Client: Which surface of the target does this minibinder cover?

Consultant: A largely helical face of acetoin utilization protein AcuB from Gammaproteobacteria, where exposed hydrophobic side chains lie among arginines. The structures and binding effects here, however plausible, are computed rather than measured.

Client: The target sequence is: MSLLNIMTRQVTTIGMDETLETLQHIFSRNKFHHVLVVDGTQLVGVVSDRDLLKALSPNLGTAAETMRDLATLNKKVHQVMQRELRTLPPTAGIYDAVRLFNRERVSCIPIMDESRKPVGILSWRDIMRALELQQQRKQQVASD

The starting binder, 65 residues long, is: MSEEERRAIDRALRVALRILASYGEPRVEEIQLRRDPKGRYHVLVFAEVDGEDAAIHYVVTPEDN

The predicted pose of the binder on its target:
């Protein structure tokens, strides 16, 4: 089972000097949980919706909100992003991904082609979804 | 990788899938596979469930095949 067939192909990026407010809007309009961080065309990090939530003030949108709380939205993406990237090619297998996830303790794996372009994003959700679908297919074949 | 290592990974992934299926809409964060000195597999599933972080620990036994 190759990563090309299980990865999320929608690759959304944000610039490292953009704000957490912009990042919040990206996550609010989309169902994905990871955004790749770039400096120009170079991949420099990754940020999750959980990383965002941990970085924002818990008082936002409450009666206790202050101007200091609102200022957390002006933080830059590079201040909160995960810089330690581990990548795999789309021709890699699911076992390569599992070993990398366990060894490196990363939340996602950018899938990079030979020209160092991200062509996908892989998470544990993608792996679990692929295994669930494979299990359902085996059960249906056995019943035929 | 070795055939034994692959089988261990497959077994652990099936356990993780079963754990996640017991919840409505979990968001899996990480899965860790650990072997104890007695040769038992430990599957740790870290997920967000209903807005709260959860860590589920399961010890794989022969009956889980």
């Amino acid at each position: 089972m190759s990563l090309l067939n299980i990865m999320t192909r929608q690759v959304t990026t944000i610039g490292m000097d953009e704000t957490l407010e912009t990042l919040q809007h990206i996550f609010s309009r989309n169902k994905f949980h990871h955004v790749l961080v770039v400096d120009g065309t170079q991949l420099v990090g990754v940020v999750s919706d959980r990383d965002l939530l941990k970085a924002l003030s818990p008082n936002l949108g409450t009666a206790a909100e202050t101007m200091r709380d609102l200022a957390t939205l002006n933080k830059k993406v590079h201040q909160v992003m995960q810089r330690e990237l581990r990548t795999l090619p789309p021709t890699a297998g699911i076992y390569d991904a599992v070993r990398l996830f366990n060894r490196e303790r990363v939340s996602c794996i950018p899938i990079m082609d030979e020209s160092r372009k991200p062509v996908g994003i892989l998470s544990w959700r993608d792996i679990m979804r692929a295994l669930e679908l494979q299990q359902q297919r085996k059960q249906q074949v056995a019943s035929d | 990788m070795s055939e034994e290592e692959r089988r261990a990974i497959d077994r652990a992934l099936r356990v993780a899938l079963r754990i996640l299926a017991s919840y409505g809409e979990p968001r899996v964060e990480e899965i860790q596979l650990r072997r104890d000195p007695k040769g038992r597999y430990h599957v740790l599933v870290f997920a967000e469930v209903d807005g709260e972080d959860a860590a589920i620990h399961y010890v794989v036994t022969p009956e889980d095949n």

What follows from I to F at position 19, E to K at 29 and E to D at 30?

Consultant: This candidate is computed to be highly unfavorable, with no reliable binding pose. Binder strand residues E29 and E30 originally form salt bridges with target R50 and R105, while I19 has no stable contact. Reversing one charge and shortening the other side chain may spoil that pairing.

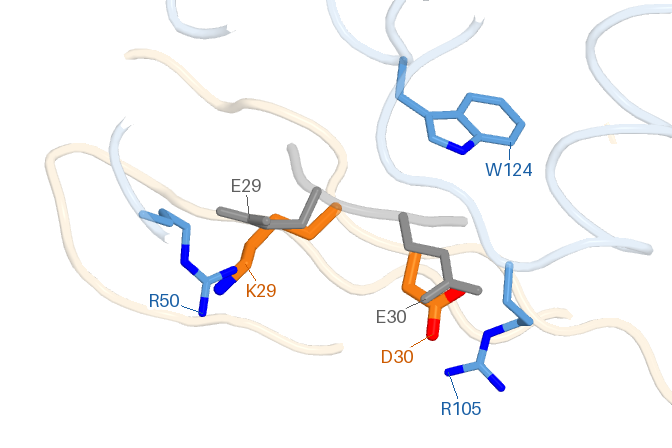
E to K at 29 and E to D at 30, overlaid on the earlier pose by target R50, R105 and W124, with old side chains gray, new ones orange and target residues blue. These views use one predicted model apiece and draw its polar contacts as dashes; the description keeps to bonds found in a majority of the models.

Client: And M to S at position 1?

Consultant: It is predicted to boost binding greatly, making this the current lead. The binder's terminal methionine rests against target Y95 and R99, whereas serine has no lasting partner. The contacts don't explain the gain.

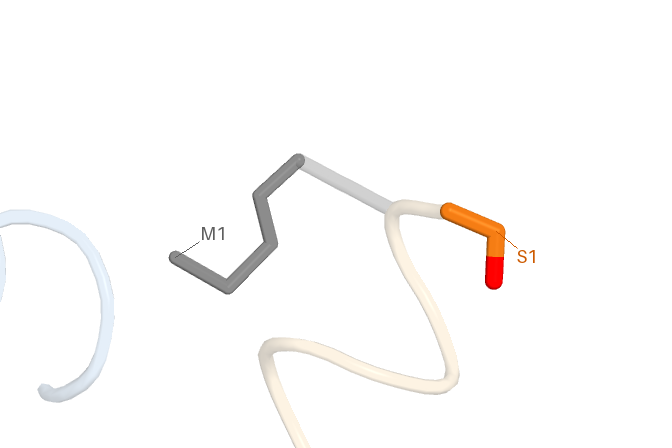
M to S at 1, with the old binder overlaid on the new pose.

Client: What about S to M at position 1, L to W at 20 and R to L at 35?

Consultant: The modelled interaction gets stronger, and all three mutations enter the current lead. In the binder's helix, L20 touches only target M128; W20 also reaches R125, plausibly because its broad ring can lie along an arginine. Binder M1 regains target Y95, and position 35 stays off the interface. This candidate alone cannot apportion the credit.

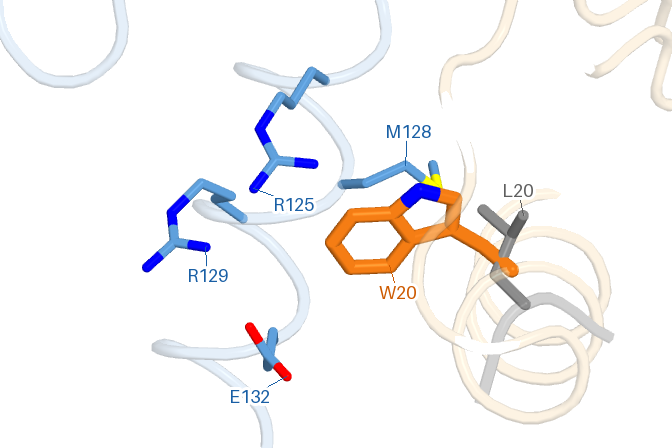
L to W at 20, with target R125, M128, R129 and E132.

Client: How does R to E at position 27 fare?

Consultant: It is predicted to impair binding. The binder's loop arginine hydrogen-bonds to target H33 and pairs with D49. Glutamate pairs with target R125 instead, and two hydrogen bonds to target N102 disappear. The new salt bridge apparently cannot repay those losses.

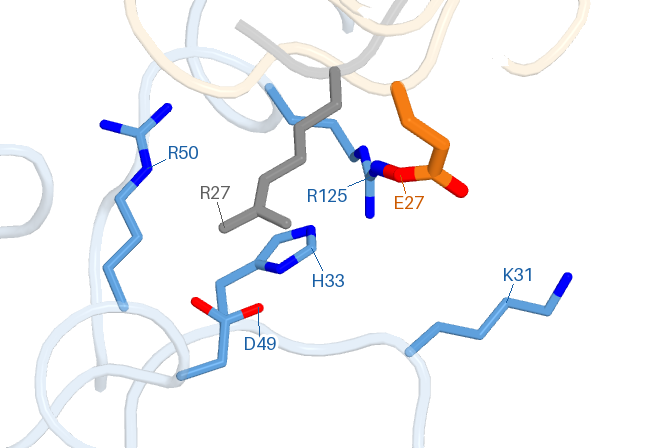
R to E at 27, with target H33, D49, R50 and R125.

Client: And L to Y at position 17?

Consultant: Predicted binding is essentially unchanged, so leucine stays. Both helix side chains touch target L131 and E132, but tyrosine exchanges M128 for Q135, perhaps an even trade.

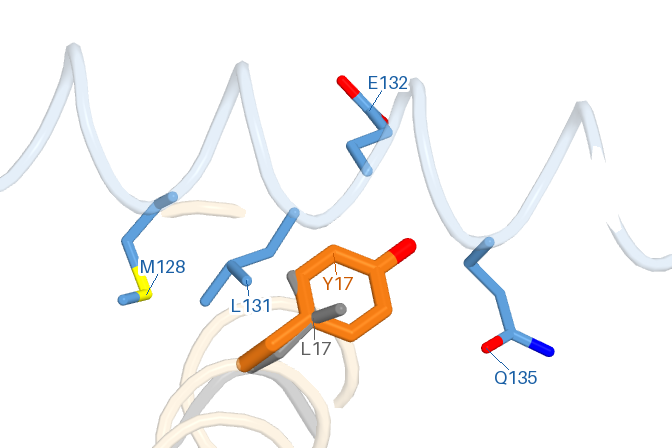
L to Y at 17, with target M128, L131, E132 and Q135.

Client: Suppose we combine W to M at position 20, I to V at 31 and L to Q at 33?

Consultant: The modelled interaction gets much weaker, and the binder's placement becomes uncertain. In the current lead, W20 and I31 together cover target W124, R125 and M128, while the backbones of binder I31 and L33 bond to target N102. Lost hydrophobic bulk could undermine both arrangements.

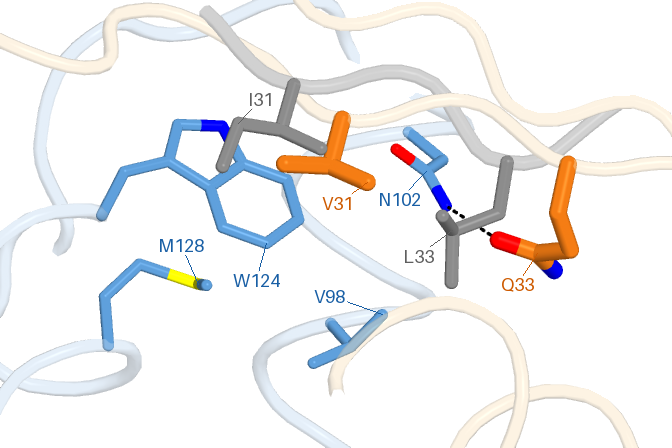
I to V at 31 and L to Q at 33, with target V98, N102, W124 and M128.

Client: What does D to H at position 53 do?

Consultant: The candidate is about level by the score and is not adopted. Binder D53 loses its salt bridge to target R50, and histidine finds no regular partner. Binder E29 and E48 also pair with that arginine, which may make a third acid dispensable.

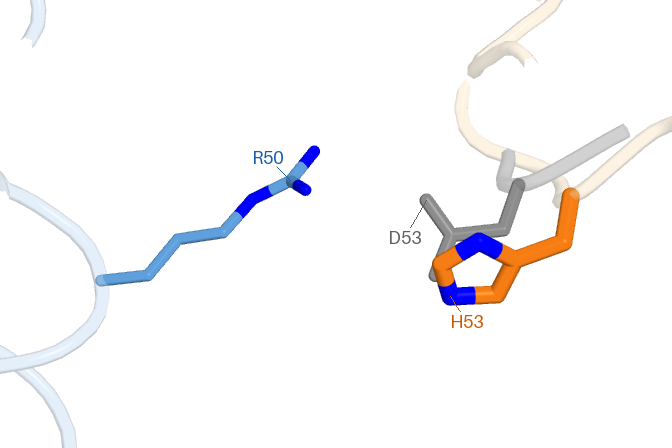
D to H at 53, with target R50.

Client: And W to L at position 20?

Consultant: That is predicted to diminish binding sharply, leaving no trustworthy pose. This reversal isolates the tryptophan and suggests that its coverage of target R125 and M128 matters. Still, leucine serves in the earlier lead carrying S1, so the penalty may depend on context.

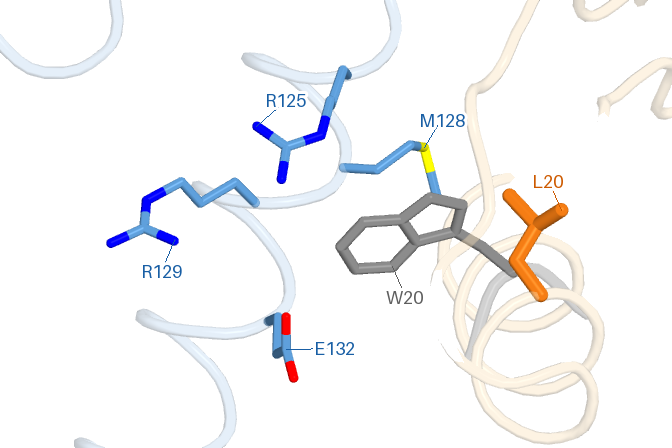
W to L at 20, with target R125, M128, R129 and E132.

Client: What of R to F at position 6, L to Y at 17 and E to Q at 48?

Consultant: Together they are inferior by the score. Binder F6 keeps the contact with target Y95, and Y17 again trades target M128 for Q135. Binder Q48 still touches target R50 but cannot form a salt bridge. Since Y17 alone is neutral, the cost probably lies in the other mutations or the combination.

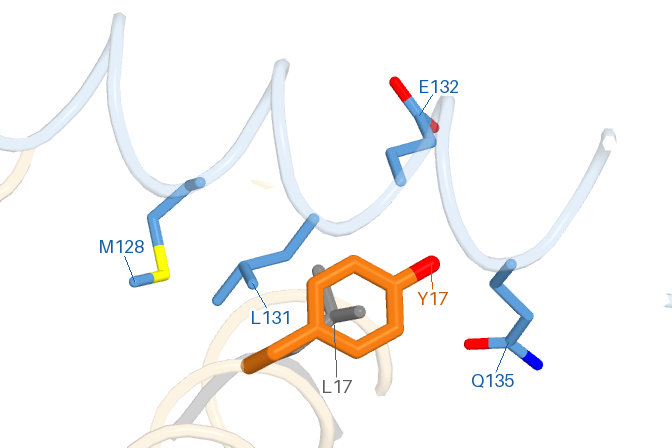
L to Y at 17, beside target M128, L131, E132 and Q135.

Client: How about R to I at position 6?

Consultant: It is computed to be neutral, and the current lead stands. Either side chain leans on target Y95, suggesting that this helix position needs no positive charge.

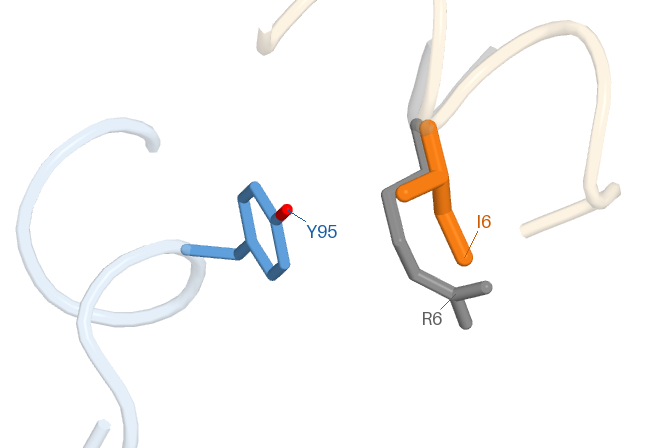
R to I at 6, with target Y95.

Client: And D to A at position 10?

Consultant: The modelled interaction holds about steady, so aspartate remains. Alanine gives up the hydrogen bond to target Y95 while still touching it. Exposed hydrogen bonds often add little because water competes for them, which may apply here.

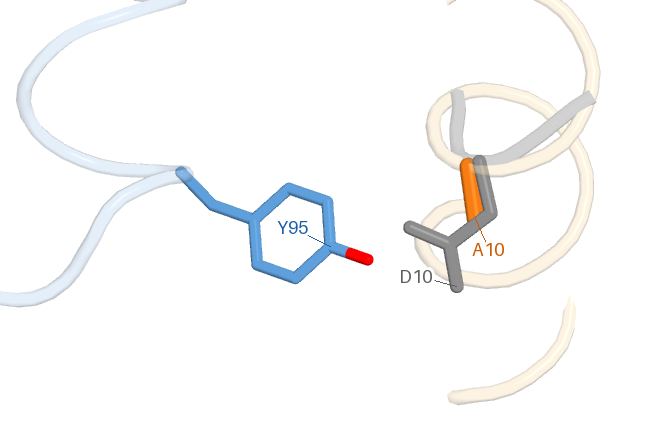
D to A at 10, with target Y95.

Client: What happens with L to F at position 13, R to M at 27 and I to S at 31?

Consultant: They are predicted to impair binding severely, and no dependable pose emerges. Binder L13 normally nestles among target V98, W124 and L131, with binder I31 against W124 and M128. Phenylalanine might crowd this patch, serine might leave it uncovered, and methionine cannot pair with target D49. Their effects can't be separated.

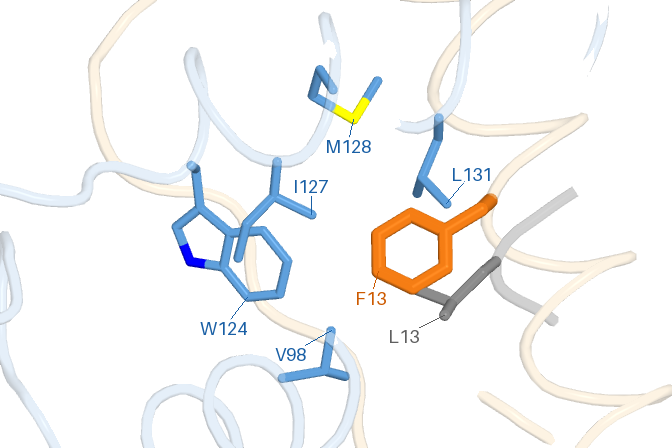
L to F at 13, with target V98, W124, I127, M128 and L131.

Client: And M to Y at position 1, I to Y at 9 and A to W at 16?

Consultant: This set is far inferior by the score, with no credible docking arrangement. In the current lead, M1 and I9 meet target Y95, and A16 sits against target M128. Three large rings may simply not fit.

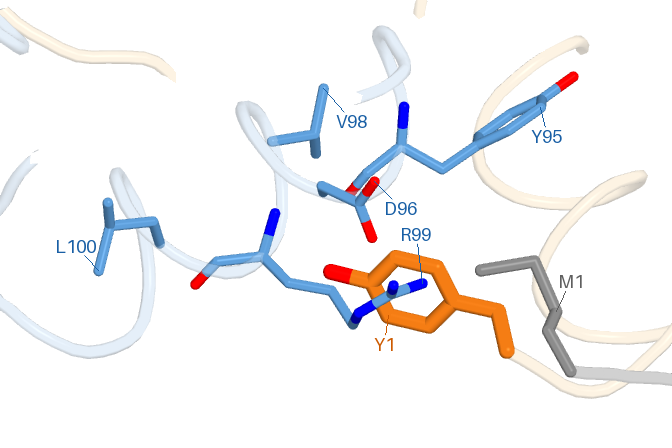
M to Y at 1, overlaid on the earlier pose near target Y95, V98 and R99.

Client: What about D to S at position 10, R to M at 27 and L to I at 33?

Consultant: The result is computed to be strongly unfavorable. Binder S10 loses the hydrogen bond to target Y95, as the tolerated alanine does. Binder M27 touches target H33 but loses D49 and R50. Binder I33 keeps its backbone bond to target N102, although I31 and Q32 lose their bonds to it. The loop and strand losses seem the likelier causes.

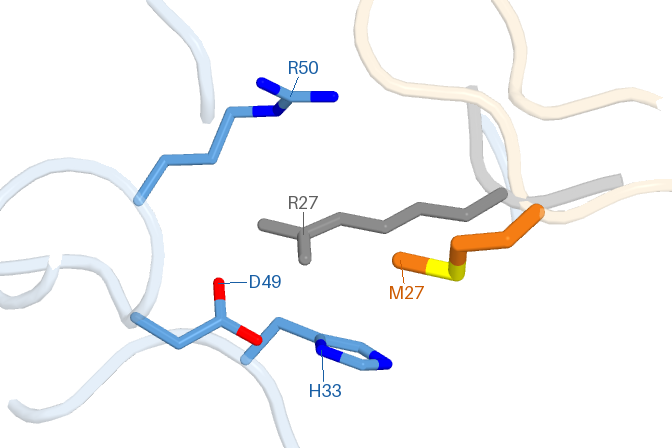
R to M at 27, with target H33, D49 and R50.

Client: How do L to Y at position 17, V to E at 28 and E to W at 30 compare?

Consultant: They are predicted to diminish binding greatly. Binder Y17 retains leucine's partners, and E28 reaches beyond target W124 to H33, S123 and R125. But binder W30 only grazes target R50, sacrificing the R105 salt bridge, and two bonds to target N102 vanish. The added contacts apparently fail to replace those polar pairings.

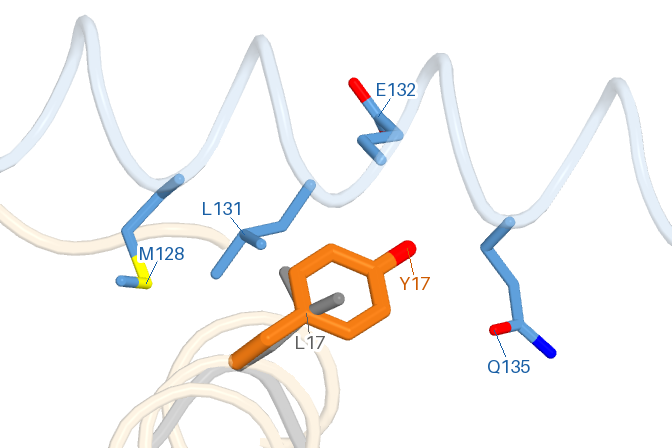
L to Y at 17, near target M128, L131, E132 and Q135.

Client: And E to K at position 29, E to D at 30 and Q to E at 32?

Consultant: The modelled interaction gets weaker. Binder D30 keeps the salt bridge to target R105 and E32 adds another, but positions 31 and 32 lose their bonds to target N102. Binder K29 also puts a positive charge beside target R50, so repulsion replacing attraction plausibly contributes.

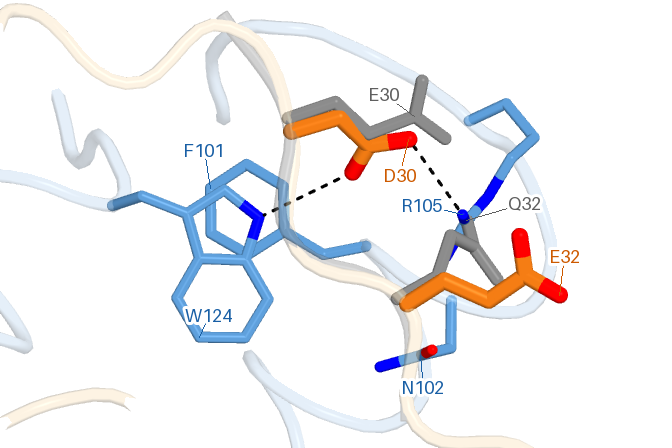
Q to E at 32 and E to D at 30, with target F101, N102, R105 and W124.

Client: What does E to Q at position 25 change?

Consultant: Predicted binding barely moves, and the mutation is not kept. Glutamine replaces a like-charge approach to target E132 with a hydrogen bond. Water may already screen the repulsion at this binder loop.

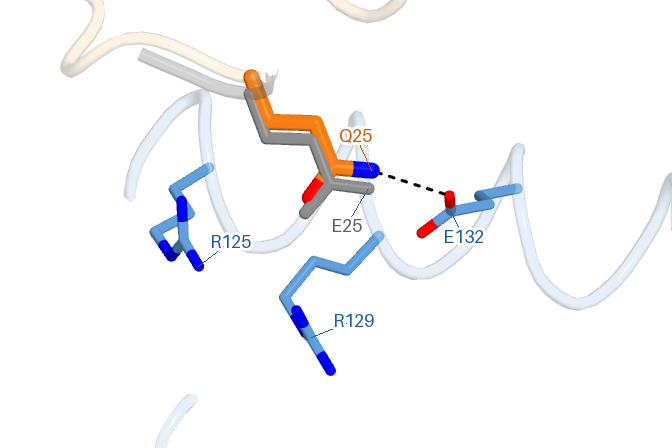
E to Q at 25, with target R125, R129 and E132.

Client: And I to V at position 31?

Consultant: By the score it roughly ties, so isoleucine stays. Valine loses target M128 but preserves the W124 contact and the backbone bond to N102. That points toward M20, Q33 or their combination with valine in the earlier triple mutation.

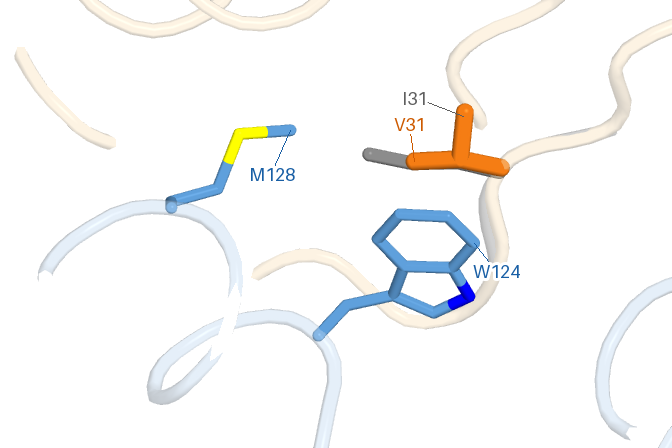
I to V at 31, with target W124 and M128.

Client: Which design comes out best overall?

Consultant: The one with L to W at position 20 and R to L at 35, its M1 restored. It is far superior to the start by the score, with a confidently predicted interface.

Its sequence is: MSEEERRAIDRALRVALRIWASYGEPRVEEIQLRLDPKGRYHVLVFAEVDGEDAAIHYVVTPEDN

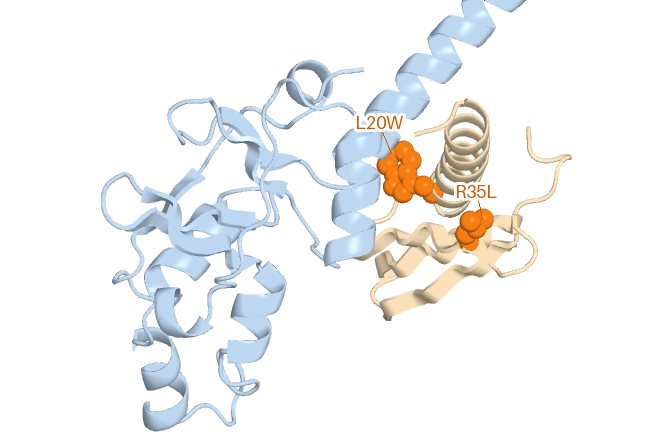
The final complex, with the target pale blue, the binder pale orange and the changed side chains, W20 and L35, as orange spheres.

Client: So what does this target want from a binder?

Consultant: The predictions favor tryptophan at binder position 20, against target R125 and M128, and arginine at 27, facing target H33 and D49. Aliphatic residues at 13 and 31 cover target W124, with valine sufficient at 31. Combined mutations suggest keeping acids at 29 and 30 for target R50 and R105, and preserving the hydrogen bonds from strand positions 31 to 33 to target N102.

Binder positions 6, 10, 17, 25 and 53 each tolerate the single substitution tried. The predictions argue against shrinking W20, reversing the charge at 27 or 29, or crowding positions 1, 9 and 16 with large rings all at once.